Shaping a helical minibinder against a TPR repeat-containing protein

The target, a TPR repeat-containing protein from Scytonemataceae or possibly one domain of it: MHKSFEEYEQFIEEYNKFLQDYARSSELITAMKTLQQQNPQASLLYQEAVQAHIDATNAYIKTVAMYKQLVLKWLLVAESCHKHR

The starting design, an 82-residue minibinder: MSEMEEFIEKQEKIVDYQRELLKEIEKDVDIINDVFDELGDDSEYVEDFKEESKDIIEYLEDEIDEASKDIKRLKEIVEELQ

The site is a long helical surface on the target, rich in aromatic side chains such as Tyr8, Tyr15, Tyr22, Tyr46, Tyr60, Tyr67 and Trp74. The binder lays two helices along it. All structures and effects described here come from prediction, and none has been confirmed by experiment. Each variant is compared with the parent sequence, meaning the best design up to that point. Mutations are always in the binder.

The first variant combines Phe7→Tyr, Ile32→Val and Glu63→Trp, and is predicted to weaken binding greatly. Tyr7 loses contact with target Tyr8, and the shorter Val32 no longer reaches target Val50 and His53. Trp63 covers more of the target, including Ile61, Val64 and Ala65, but cannot form the glutamate's salt bridge with target Lys68. Any of these losses could be responsible, and the parent sequence is kept.

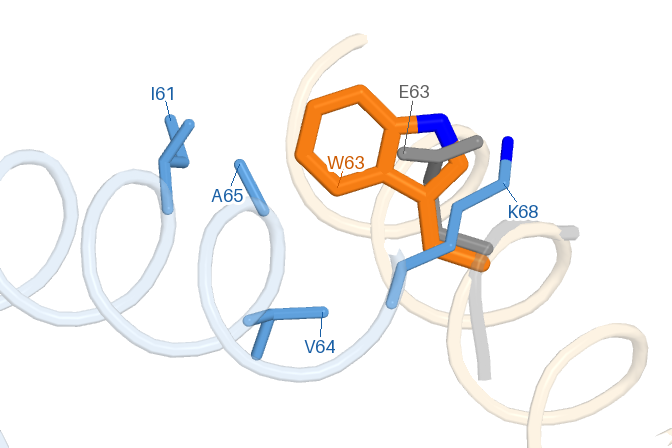
Glu63→Trp beside target Ile61, Val64, Ala65 and Lys68, with the old side chain gray, the new one orange and the target's residues blue. Throughout, dashed lines are the polar contacts of just the one model drawn; some don't hold up in repeat predictions, and the text doesn't count them.

Ile71→Val alone leaves predicted binding about the same. Valine, one carbon smaller, still rests against target Val71 but lets go of target Tyr67. That contact appears dispensable, though removing it gains nothing, so isoleucine stays.

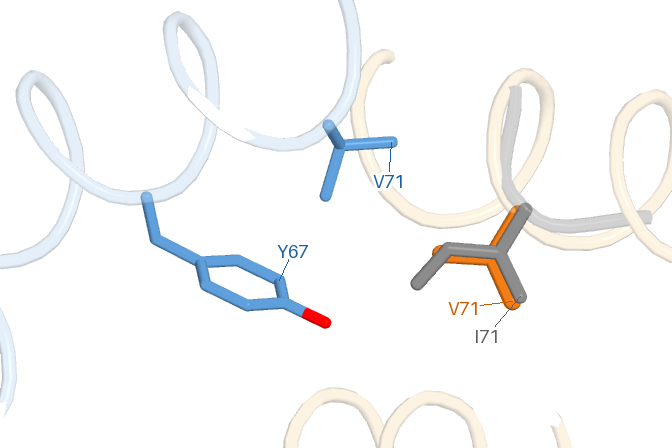
Ile71→Val with target Tyr67 and Val71.

With Ile14→Val, Ala67→Leu and Asp70→Val, the modelled interaction hardly changes. Val14 still meets target Tyr67, Leu67 adds contacts with target Lys68 and Val71, and Val70 spreads onto target Val71 and Leu72. Binder residues 64, 66 and 71 lose contacts, however, so the new packing may merely replace the old. The variant is set aside.

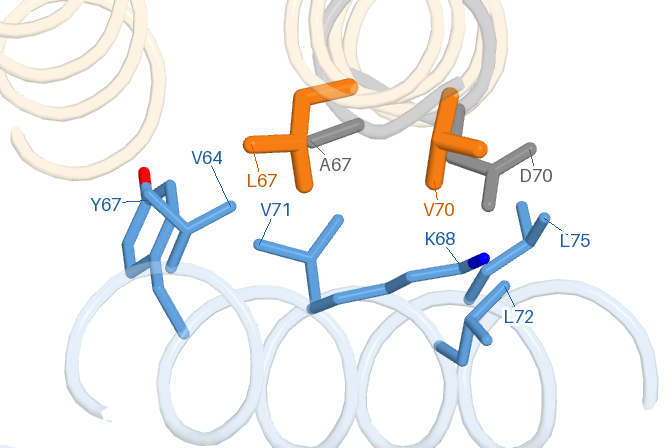
Ala67→Leu and Asp70→Val near target Tyr67, Lys68, Val71, Leu72 and Leu75.

Ile31→Val, Ala67→Asn and Leu74→Met together have little predicted effect and are not retained. Val31 keeps its place against target Ile29 and Lys33, and Asn67 additionally touches target Lys68. Methionine, flexible and similar to leucine in size, fills the same hydrophobic spot against target Trp74 and Leu75.

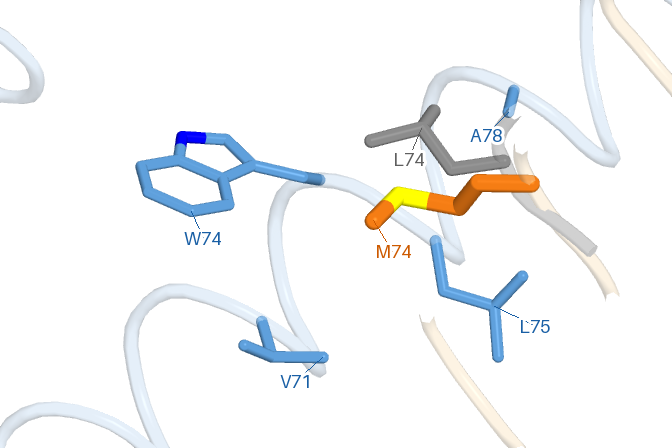
Leu74→Met against target Trp74 and Leu75.

A variant carrying Tyr59→Ser, Asp70→Pro and Leu74→Pro makes the modelled interaction far weaker and is discarded. The binder can no longer be placed reliably on the target. Tyr59 only grazed target Ile61, whereas Asp70 and Leu74 both lay against target Leu75. Proline lacks the amide hydrogen needed for helical hydrogen bonding, so two prolines a turn apart probably disrupt the second helix.

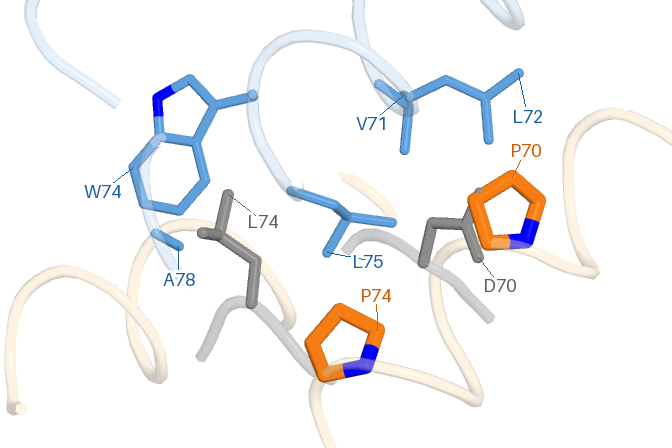
Asp70→Pro and Leu74→Pro near target Trp74 and Leu75.

Leu22→Gln, Tyr59→Ile and Leu74→Val leave predicted binding essentially level. Gln22 only brushes target Tyr60, where leucine packed, and Ile59 has no stable partner. Val74 holds target Leu75 but falls short of target Trp74. This tolerance suggests that proline, more than the loss of Tyr59 or Leu74, caused the previous result. The parent sequence stands.

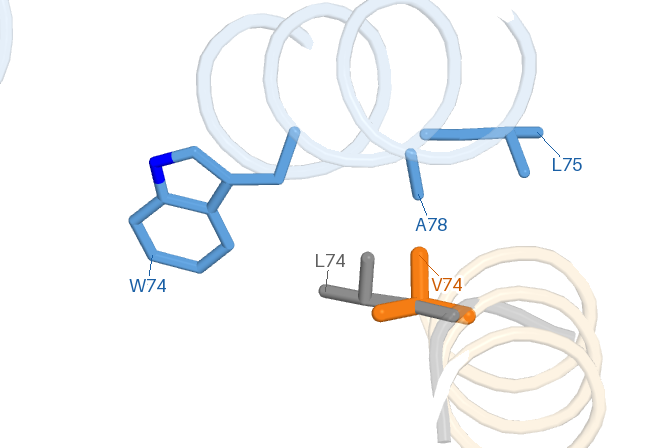
Leu74→Val near target Trp74 and Leu75.

Combining Gln18→Lys, Phe36→Glu and Ile64→Lys is predicted to weaken binding severely. No reliable arrangement of the complex emerges. In the parent sequence, which is kept, Gln18 makes a backbone-mediated hydrogen bond with target Tyr60, while Phe36 and Ile64 cover target Val50 and Val64, respectively. Burying charges against such nonpolar surfaces is a plausible cause, although the three effects cannot be separated.

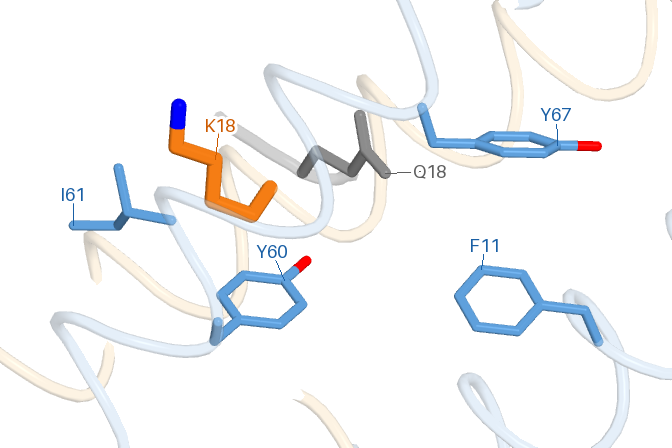
Gln18→Lys near target Phe11, Tyr60, Ile61 and Tyr67.

Leu21→Lys, Glu24→Leu and Leu81→Met together are predicted to strengthen binding. Lys21 gives up target Tyr15 but still lies against target Phe18 and Tyr60, as lysine's long hydrocarbon stem allows. Leu24, like the glutamate, only skims target Tyr22, and Met81 keeps target His82 while losing Arg85. The mutated residues' contacts do not explain the gain, though binder Ile14, Gln18 and Ile25 each acquire an aromatic partner. All three mutations enter the parent sequence.

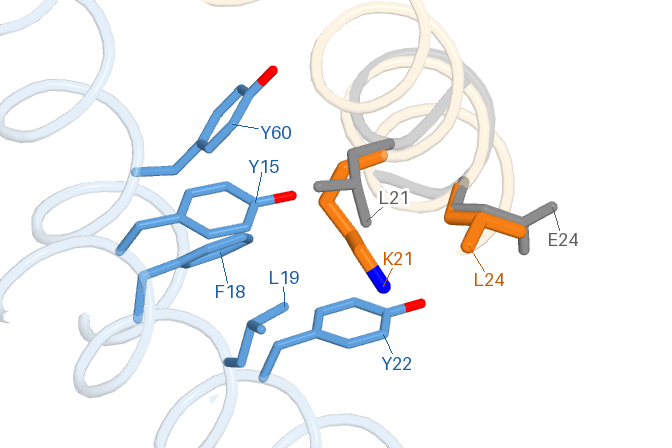
Leu21→Lys and Glu24→Leu beside target Tyr15, Phe18, Leu19, Tyr22 and Tyr60.

With Tyr17→Asp, the modelled interaction gets stronger. The tyrosine made only marginal contact with target Tyr15, whereas aspartate hydrogen-bonds to it, and binder Gln18 shifts its packing from target Tyr67 to Tyr15. A short carboxylate is a good acceptor for a tyrosine hydroxyl, which probably accounts for the gain. Asp17 is carried forward.

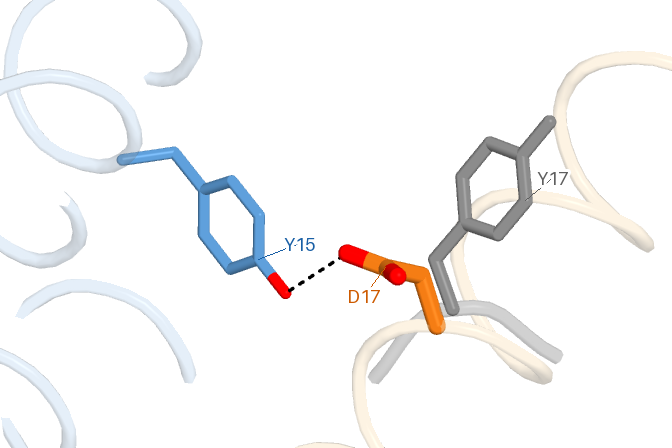
Tyr17→Asp with target Tyr15.

The next variant, Ala67→Arg with Arg73→Leu and Glu80→Ser, shows no clear change in predicted binding. Arg67 packs against target Tyr67, Lys68 and Val71, which alanine scarcely reached, but brings its positive charge close to that lysine. Leu73 keeps target Leu75 and forfeits a salt bridge with target Glu79, while Ser80 preserves the hydrogen bond to target His82. Gains and losses may cancel, and none of the mutations is adopted.

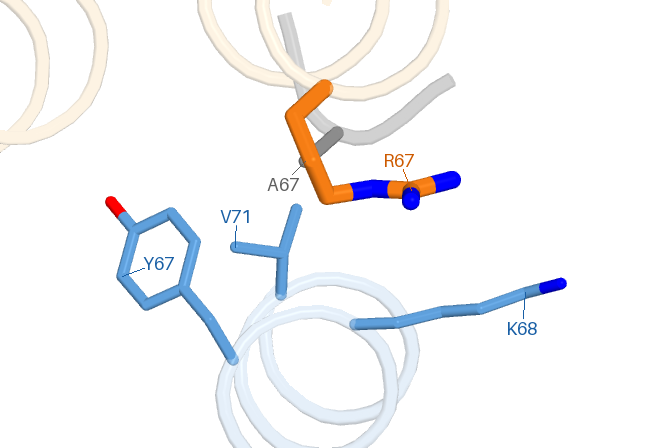
Ala67→Arg beside target Tyr67, Lys68 and Val71.

Gln11→Lys, Leu24→Phe and Leu39→Arg together leave the modelled interaction much as it was. Lys11 keeps contact with target Tyr8 and Trp74 but loses the side-chain hydrogen bond to target Tyr67. Phe24 makes less contact with target Tyr22 than leucine now does in the parent sequence. Arg39 adds packing on target Gln36 and a hydrogen bond to the backbone of target Pro40. The combination is not kept.

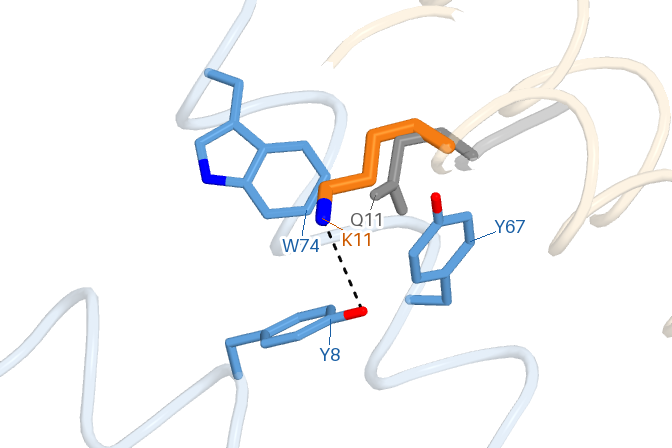
Gln11→Lys among target Tyr8, Tyr67 and Trp74.

On its own, Leu39→Arg is predicted to strengthen binding. Leucine touched only target Tyr46, but arginine also lies along target Gln36 and Ser43 and hydrogen-bonds to the backbone of Pro40 in the target's loop. Its long stem and hydrogen-donating tip seem well suited to an exposed backbone carbonyl. The accompanying mutations in the previous variant apparently masked this benefit. Arg39 joins the parent sequence.

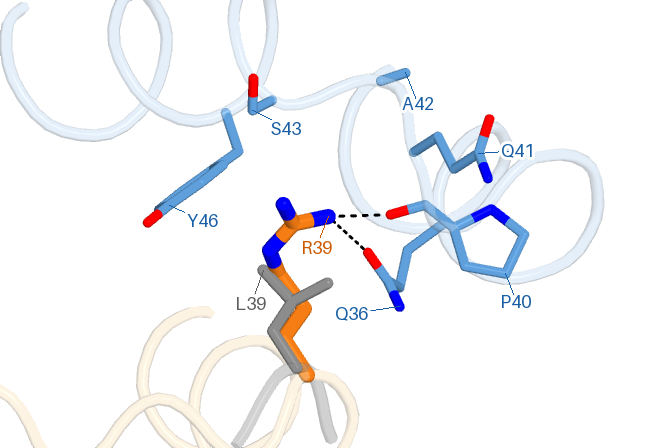
Leu39→Arg near target Gln36, Pro40, Ser43 and Tyr46.

The modelled interaction gets weaker with Gln11→Tyr, Arg39→Lys and Glu63→Ser. Tyr11 gains packing and a hydrogen bond to target Trp74, but loses glutamine's side-chain bonds to target Tyr8 and Tyr67. Lys39 misses target Pro40 and Ser43, and Ser63 cannot form a salt bridge with target Lys68. Each mutation removes a polar interaction, so none can be singled out, and the parent sequence remains.

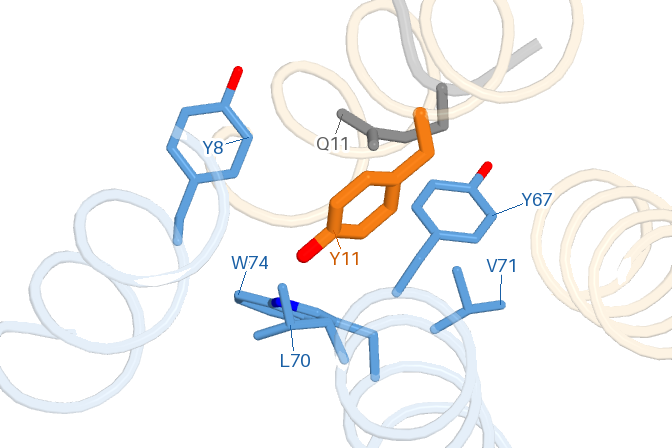
Gln11→Tyr among target Tyr8, Tyr67, Val71 and Trp74.

Gln11→Asn, Ile14→Val and Ala67→Lys are together predicted to weaken binding and are dropped. The shorter Asn11 still bonds to target Tyr67 but reaches neither target Tyr8 nor Trp74. Val14 also loses target Tyr8, and Lys67 places a positive charge beside target Lys68. Since Val14 and a positive residue 67 each appeared in neutral variants, the shortening at position 11 is a reasonable suspect.

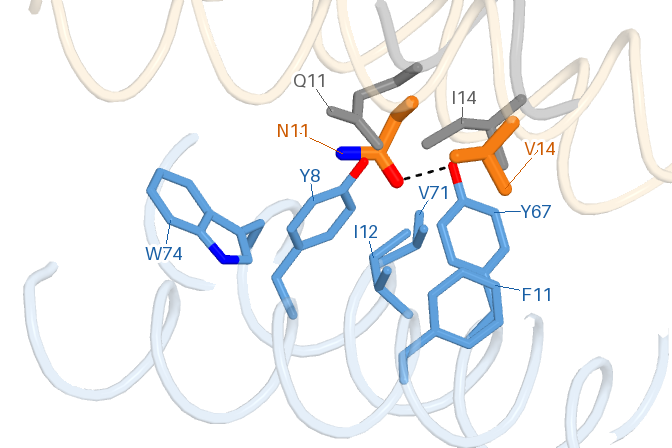
Gln11→Asn and Ile14→Val near target Tyr8, Phe11, Tyr67 and Trp74.

With Ile25→Ala, Arg39→Glu and Arg73→Leu, the modelled interaction becomes much weaker, and the variant is rejected. Ala25 is too small to maintain isoleucine's packing on target Phe18 and Tyr60. Glu39 hydrogen-bonds to target Gln36 and Tyr46 but loses the bond to the target's Pro40 backbone, and Leu73 again gives up target Glu79. Leu73 was tolerated in an earlier combination, which points toward position 25, position 39 or both.

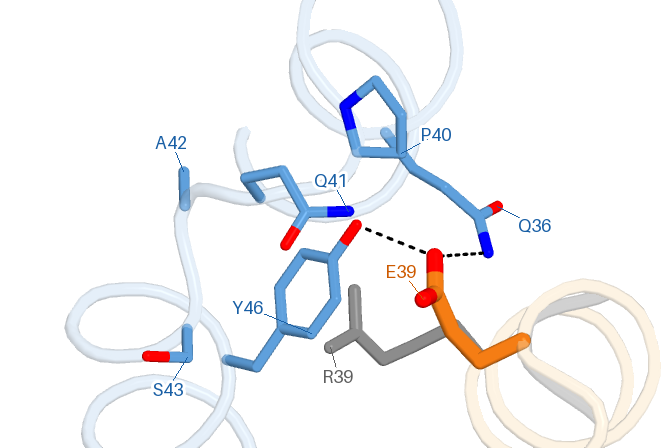
Arg39→Glu near target Gln36, Pro40, Ser43 and Tyr46.

Arg19→Trp, Glu66→His and Leu74→Met produce no appreciable change in predicted binding. Arg19 was only marginally in contact with target Tyr60, and tryptophan finds no lasting partner. His66 stays against target Lys68 without the salt bridge, and Met74 again reproduces leucine's packing. Binder Gln11 also loses its bond to target Tyr8, so that bond alone may not be essential. The parent sequence is unchanged.

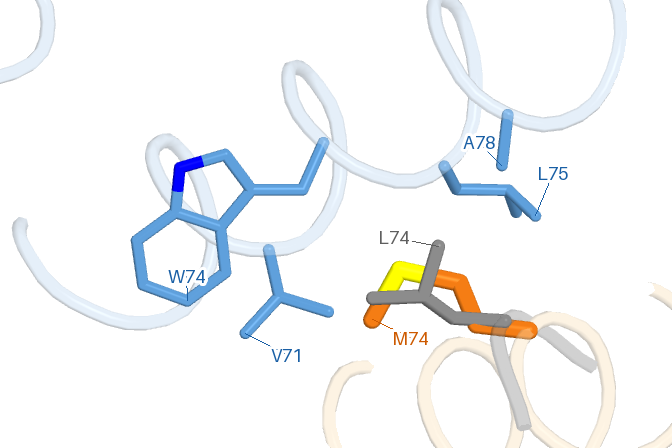
Leu74→Met beside target Trp74 and Leu75.

Phe36→Leu is also about neutral in the model, and phenylalanine is retained. The ring packed on target Tyr46 and Val50, whereas leucine makes no consistent contact with the target. The ring therefore seems dispensable, and the earlier variant containing Glu36 more likely suffered from the introduced charge or from its other mutations.

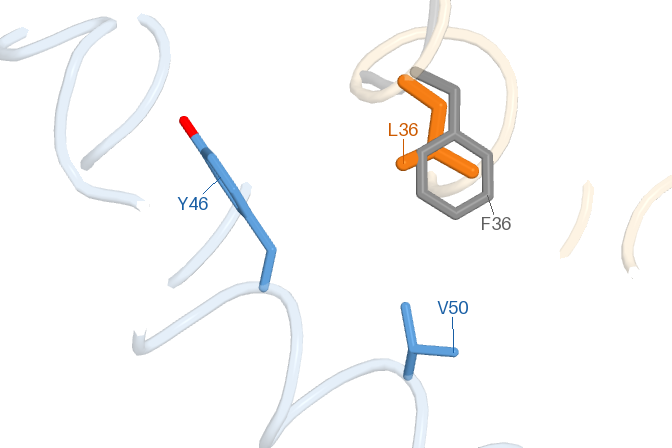
Phe36→Leu near target Tyr46 and Val50.

The best design overall carries Tyr17→Asp, Leu21→Lys, Glu24→Leu, Leu39→Arg and Leu81→Met. It is predicted to bind much more strongly than the starting design, and its interface is modelled with confidence.

Its sequence: MSEMEEFIEKQEKIVDDQREKLKLIEKDVDIINDVFDERGDDSEYVEDFKEESKDIIEYLEDEIDEASKDIKRLKEIVEEMQ

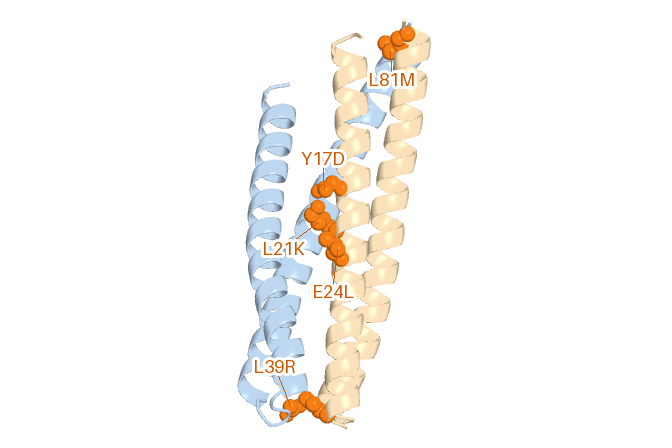
The whole final complex, with the target pale blue, the binder pale orange and the side chains that differ from the start shown as orange spheres.

For this target, the predictions favor a hydrophobic strip bordered by well-placed polar side chains. The best-supported choices are aspartate at binder position 17, bonding to target Tyr15, and arginine at 39, reaching the backbone of target Pro40. Lys21, Leu24 and Met81 are favored as a group. Evidence from combined mutations supports keeping Gln11 between target Tyr8, Tyr67 and Trp74, Glu63 opposite target Lys68, and substantial nonpolar side chains at 25, 32 and 64. Positions 36, 71 and 74 accept smaller hydrophobic residues, while extra bulk at 67 and 70 brings no evident gain. The predictions argue against prolines within the second helix, charges at the nonpolar positions 36 and 64, and trading a specific hydrogen bond or salt bridge simply for more contact area.